Designing a minibinder against a Cro/CI family regulator

The target was a bacterial transcriptional regulator of the Cro/CI family, or possibly one domain of it, and the binder was a 94-residue miniprotein.

Target sequence: MIKIHLRELMWEKNISAVQIQKETGIHATTVSRIINGKQQNLGLETLDKLCTVLDCKIQDLITYERVNK

Starting binder: DEFGRTFIDPYGNIVRVEPDGDYFRISGRAVILGVPIEPTHLLPKKHKNKLRVVIDYIFFEFQALAEEAKTMSLSEALKEFRENAESYQEFLRQ

This is the structural model for those sequences.
Amino acid sequence: MIKIHLRELMWEKNISAVQIQKETGIHATTVSRIINGKQQNLGLETLDKLCTVLDCKIQDLITYERVNK
Amino acid sequence: DEFGRTFIDPYGNIVRVEPDGDYFRISGRAVILGVPIEPTHLLPKKHKNKLRVVIDYIFFEFQALAEEAKTMSLSEALKEFRENAESYQEFLRQ
């Protein structure tokens, strides 16, 4: 299962959703869905913008966790 | 002053922060399509340095709700808003 850790990174780094929107230009509804784990699709440009504003590596933002079932 | 602080965004939405035992009680208020929306979150005082992150999340979720209401019924958008709020409250308990 692929997990997106945007909410956790924002928490750790004290970065607000308003700052994410302002610096990335990503629509508010999309940012909200990503934070709340409801976004189904993320383009490479979006991932790039998020890593840039969070100053993180892609492996910090998304992880693959094998589900044993 | 960390007691009784009130925050207002550019749209006139309000968040108020009050101490409540071992927590900060963070209460929002928005009016969206004529409906008052008043979420409440409890933030453990050990996470005082995250207070602005939580306040901004509430304001941001108000913006997202207003945008969602343009493309779905307000009732459906509110259901998602409340689900997000519940998930976020669980996240804050860590």

The site was mostly helical. It ran from the target's Arg7, Glu8 and Trp11, through a loop bearing Asn14 and Ser16, across a patch around Ala17, Ala28 and Val31, to a polar stretch including Thr29, Ser32, Arg33, Asn36 and Lys38. The binder faced it chiefly with two helices. Every structure here, and every gain, loss or tie, was computed rather than measured.

Each design mutated the running best, initially the starting binder, and was compared with it.

Design 1. The mutations were A64E and N84K, one in each binder helix, and the predicted hold on the target was looser. Ala64 had only grazed the target's Ala28, Thr29 and Ser32, whereas glutamate pressed against them and hydrogen-bonded to Thr29. Lys84 traded asparagine's hydrogen bond to target Lys38 for one to Ser32, and binder Glu68 lost its salt bridge to Arg33. Crowding or charge repulsion could have been responsible, but neither mutation was tested alone.

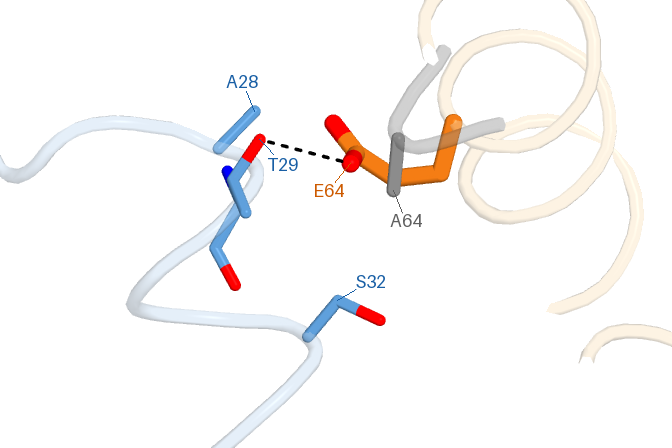
A64E beside target Ala28, Thr29 and Ser32, with the old side chain gray, the new one orange and target residues blue. Only one of the repeated predictions is pictured each time, with dashes for its possible hydrogen bonds; some don't hold up in repeat predictions, and the text doesn't count them.

Design 2. The E61K variant was predicted to bind far less avidly than the running best. In the first helix, lysine kept glutamate's hydrogen bond to target Ser32, but the binder's Glu68 bridge to Arg33 and its contacts from Val54 to Trp11 and Phe60 to Val18 disappeared. A positive charge probably suited this region poorly, with target Arg33 nearby.

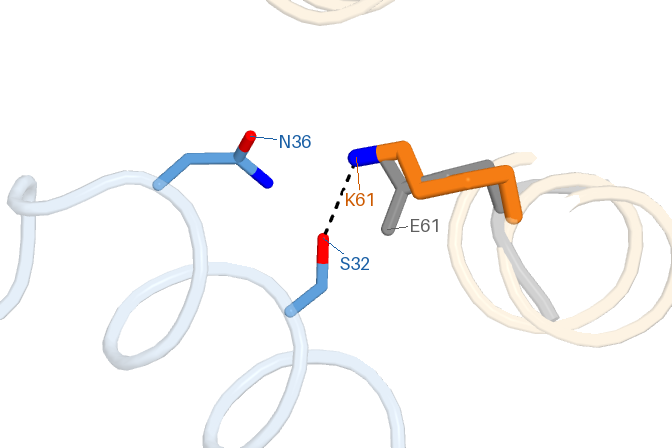
E61K with target Ser32 and Asn36.

Design 3. With V54Y and D56L, both in the first helix, the modelled hold was far looser. Val54 had rested against target Trp11, and Asp56 against Ser16. The variant could not be placed reliably on the target, so its contacts were unknown. Added bulk or a lost polar group might have mattered.

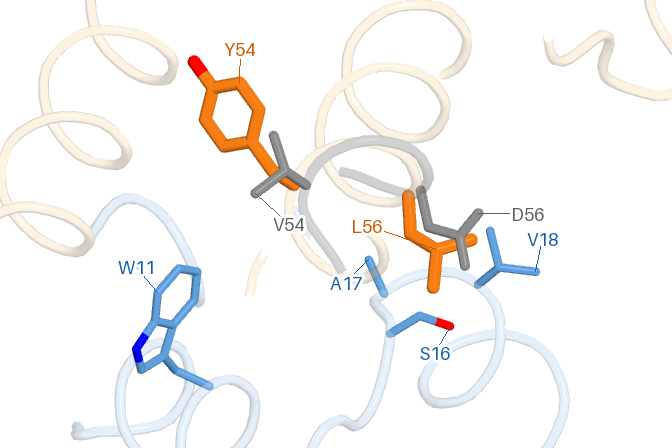
V54Y and D56L laid onto the earlier design's pose, with target Trp11, Ser16, Ala17 and Val18.

Design 4. Carrying E67K, the computed complex appeared less stable than the running best. Both side chains lay against target Thr29, but neighboring binder Glu68 lost its salt bridge to Arg33. As at position 61, reversing a charge on the first helix seemed to disturb an acidic surface that complemented the target.

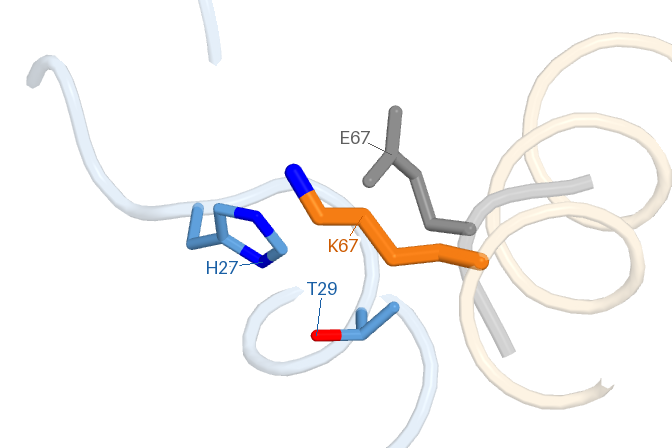
E67K with target His27 and Thr29.

Design 5. In the model, E61D with L92F greatly weakened the interface. Asp61 still hydrogen-bonded to target Ser32, and Phe92, in the second helix, touched Trp11 as leucine had. Binder Asp56 and Ala64 gained contacts, while Asn84 lost its hydrogen bond to Lys38. These shifts did not readily explain so large a drop, or show which mutation caused it.

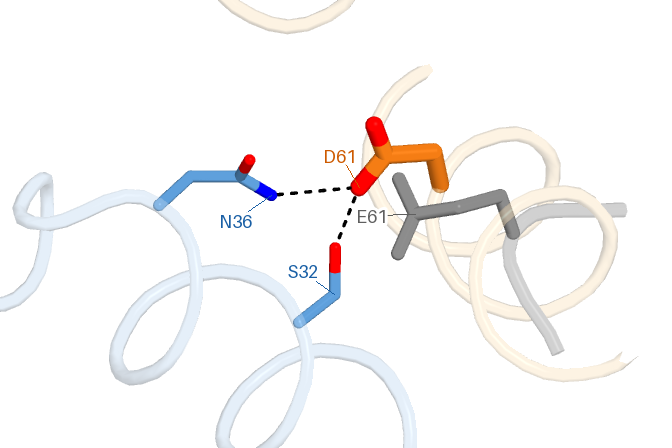
E61D with target Ser32 and Asn36.

Design 6. With E80Q, the binder was expected to bind about as well as the running best. Glu80, in the second helix, had only brushed target Arg33 and Lys38, and glutamine brushed Lys38 alone. This peripheral charge apparently contributed little. None of the mutations so far was kept.

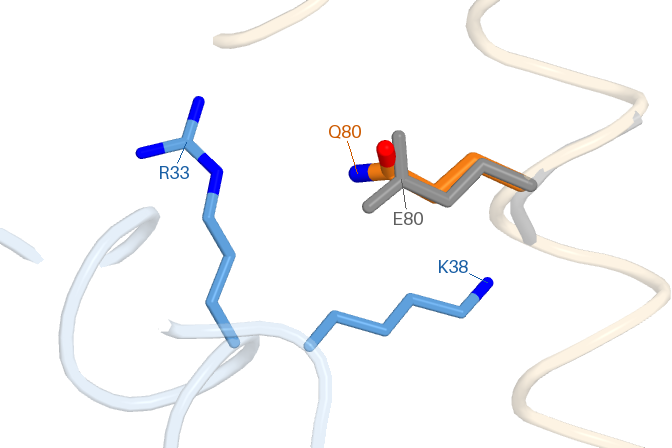
E80Q with target Arg33 and Lys38.

Design 7. The mutations were K50M and F91N, and the predicted hold was looser. Binder Lys50 had lain along target Trp11 and hydrogen-bonded to its backbone and to Asn14; methionine kept only the nonpolar contact. Asn91 still met Arg7 and Trp11 but lacked phenylalanine's contact with Glu8. Binder Tyr88 gained a hold on Trp11 as His47 and Val54 let go. Either mutation could have done the damage.

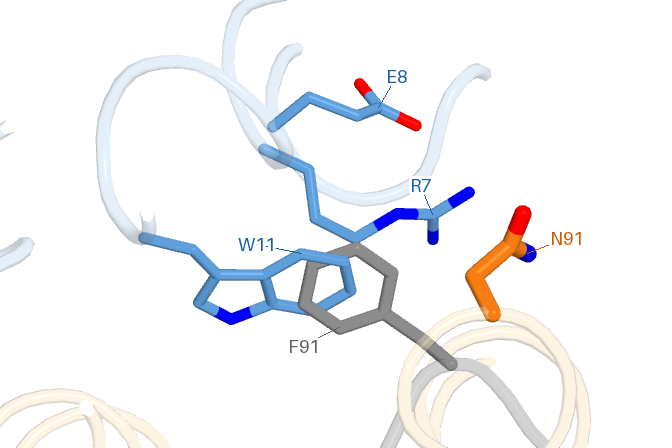
F91N with target Arg7, Glu8 and Trp11.

Design 8. The S87E variant was likely, by prediction, to bind more avidly than the running best. Ser87, in the second helix, had hydrogen-bonded to target Arg7, whereas glutamate formed a salt bridge with Lys38. The longer, negative side chain plausibly suited these basic surroundings. This became the running best.

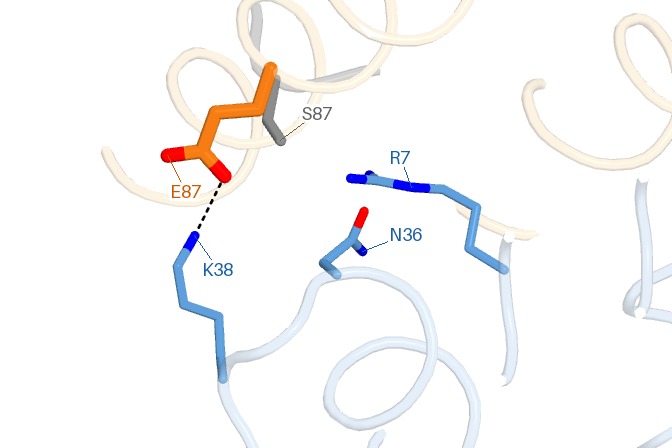
S87E with target Arg7, Asn36 and Lys38.

Design 9. Judged against the new running best, the D56Y variant had a looser predicted hold. Tyrosine kept aspartate's contact with target Ser16 and added one with Val18, so touching more surface was not enough. A small polar group perhaps fitted better beside this loop. The mutation was dropped.

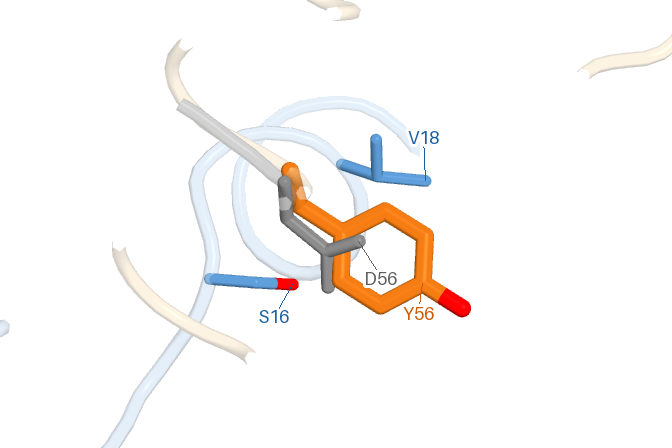
D56Y with target Ser16 and Val18.

Design 10. Carrying K50R, the modelled complex appeared about as stable as the running best. Arginine kept lysine's grip on target Trp11 and hydrogen-bonded to the Glu12 backbone, while merely touching Asn14. Binder Asp56 gained a hydrogen bond to Ser16. Either long, positive side chain seemed to serve, and lysine stayed.

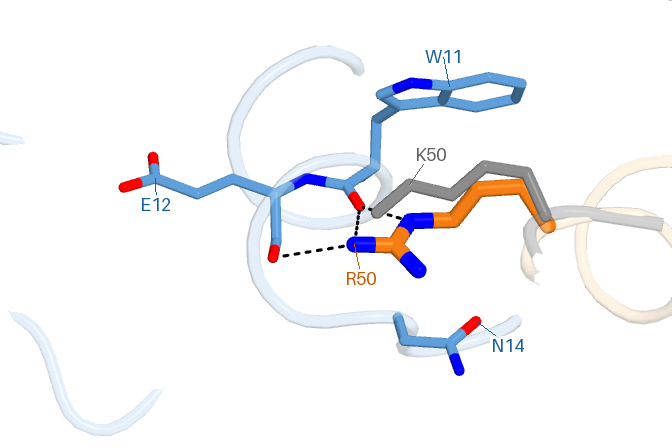
K50R with target Trp11, Glu12 and Asn14.

Design 11. The model indicated that F91L greatly weakened the interface. Leucine still touched target Arg7 and Trp11 but, like asparagine earlier, missed Glu8. Along the same helix, binder Asn84 and Glu87 both lost their links to Lys38. The broad aromatic ring probably helped seat this helix in a way that smaller side chains could not, so Phe91 stayed.

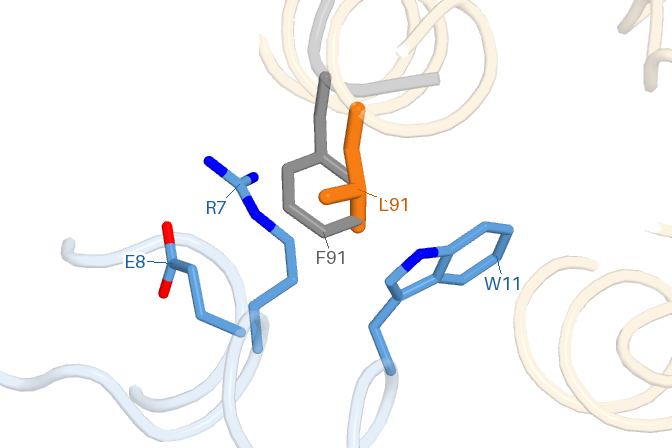
F91L with target Arg7, Glu8 and Trp11.

Design 12. With V54E and Q94Y, the binder was predicted to bind far more loosely, and both mutations were discarded. Val54 had leaned on target Trp11, and Gln94, at the binder's end, had skimmed it. Neither replacement kept a consistent target contact, and binder Glu87 lost its bridge to Lys38. A charge beside the indole ring may have been costly, although its effect was not isolated.

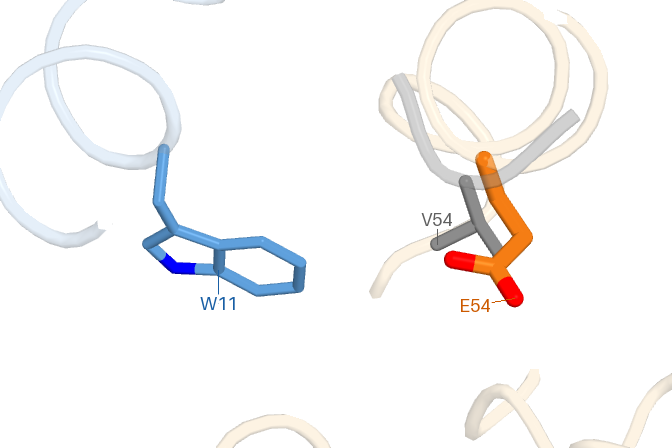
V54E with target Trp11.

Design 13. The mutation was V53N, in the first helix, and the predicted hold was tighter. Valine had simply touched target Asn14; asparagine hydrogen-bonded to it and also met Trp11. Binder Leu43 and Val54 left Trp11, and Tyr57 left Ile35, but an amide facing this polar loop apparently outweighed those losses. This became the running best.

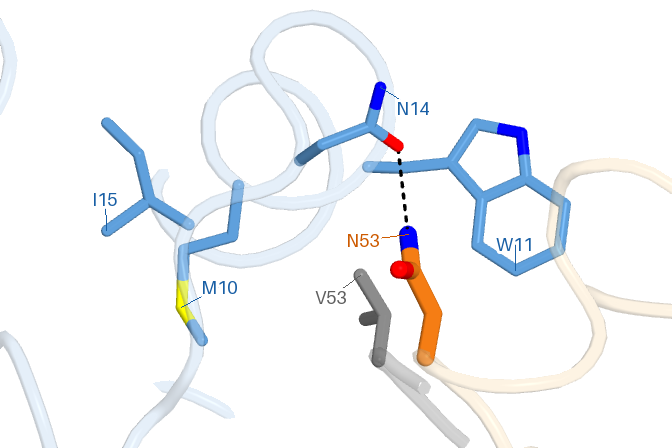
V53N with target Met10, Trp11, Asn14 and Ile15.

Design 14. The variant with F60L and E87S was expected to bind more avidly than the running best. Leu60 covered target Ala17, Gln21, Ala28, Val31 and Ser32 as phenylalanine had, giving up only Val18. The restored Ser87 exchanged the Lys38 salt bridge for its original hydrogen bond to Arg7. Binder Asp56 gained a hydrogen bond to Ser16 and a contact with Val18, and Asn53 switched its bond from Asn14 to the Met10 backbone. Leucine may have let the helix settle better, but the mutations were not separated here. Both were carried forward.

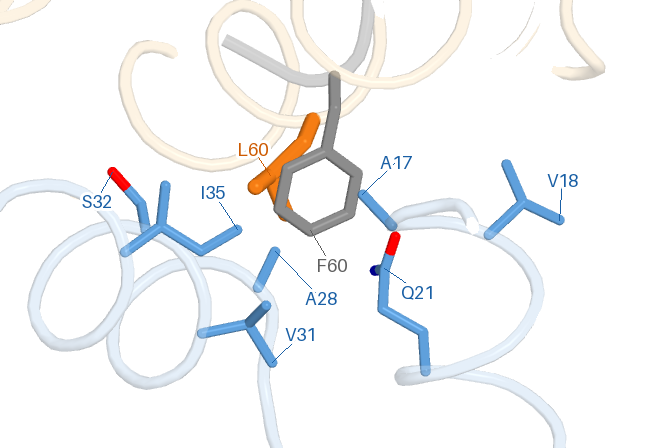
F60L with target Ala17, Val18, Gln21, Ala28, Val31, Ser32 and Ile35.

Design 15. Against that running best, the K50Y variant's computed hold was looser. Tyrosine lay against target Trp11 and Asn14 but made neither of lysine's hydrogen bonds, and binder Asn53 moved its bond from Met10 back to Asn14. Ring contact seemed a poor substitute for a flexible, charged donor.

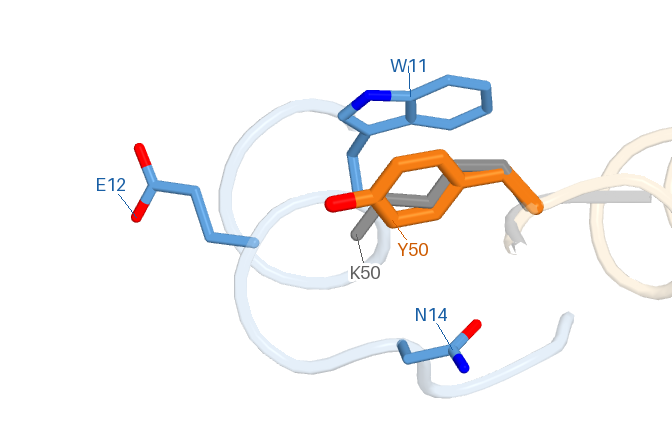
K50Y with target Trp11, Glu12 and Asn14.

Design 16. Carrying K50W, the modelled complex appeared less stable than the running best. Tryptophan touched target Met10 and Trp11 and kept the hydrogen bond to the Trp11 backbone, but lost the one to Asn14. Binder Asn53 also lost its bond to Met10. The Trp11 backbone bond was evidently insufficient, which suggested that charge or shape mattered too.

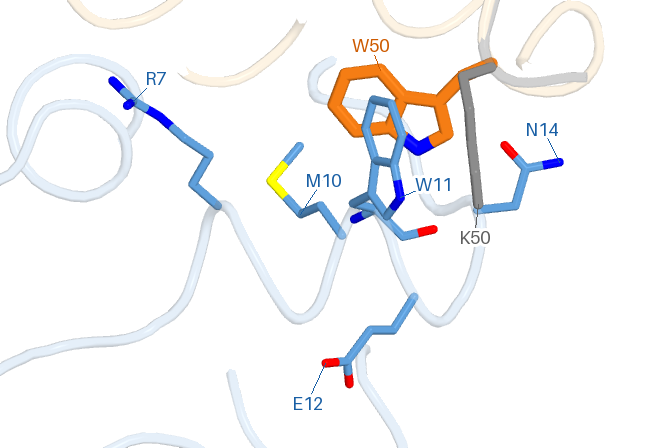
K50W with target Arg7, Met10, Trp11, Glu12 and Asn14.

Design 17. In the model, K50S with N53S weakened the interface. Ser50 still touched target Trp11 but lost lysine's hydrogen bonds, while Ser53 bonded to Asn14 instead of the Met10 backbone. The serines were probably too short to reproduce the earlier network, though their separate effects were unknown.

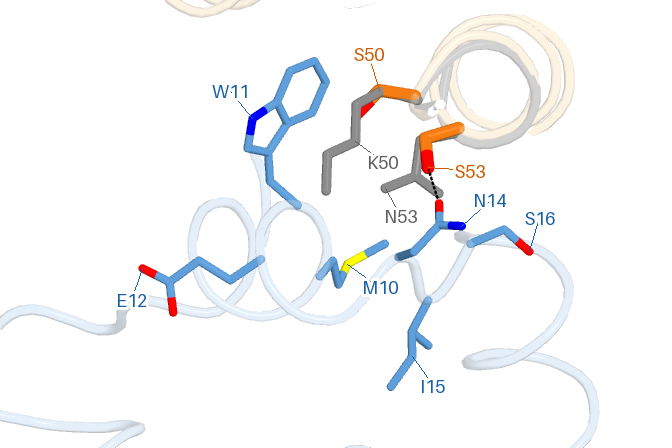
K50S and N53S with target Met10, Trp11, Glu12, Asn14, Ile15 and Ser16.

The overall best was design 14, with a confidently modelled interface and far better predicted binding than the start. It differed from the starting binder only by V53N and F60L, since position 87 had returned to serine.

Final binder: DEFGRTFIDPYGNIVRVEPDGDYFRISGRAVILGVPIEPTHLLPKKHKNKLRNVIDYIFLEFQALAEEAKTMSLSEALKEFRENAESYQEFLRQ

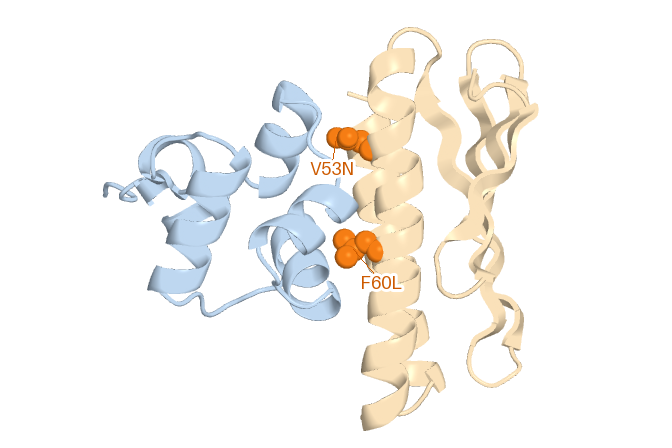
The final complex, with the target pale blue, the binder pale orange and the side chains that differ from the start as orange spheres.

The predictions favored enclosing target Trp11 with binder His47, Lys50, Phe91 and Leu92. Position 50 did best with a long, positive hydrogen-bond donor, lysine or arginine, and position 91 with its aromatic ring. Near the target's Asn14 and Ser16 loop, compact polar side chains were favored, namely Asn53 and Asp56. In the middle, hydrophobic Leu60 covered the patch around target Ala17, Ala28 and Val31, while Tyr57 met Ile35 and Asn36.

The target's polar, basic side was best matched by acidic and polar partners: binder Glu61 at Ser32 and Asn36, Glu67 at Thr29, Glu68 at Arg33, and Glu83 and Asn84 at Lys38. Position 87 appeared in improved designs as both glutamate and serine, and position 80 tolerated glutamine.

The predictions argued against lysine at 61 or 67, aromatic residues at 50 or 56, and shrinking Phe91. They also suggested caution over bulk or charge at 54 and 64, although those mutations were only tried in pairs.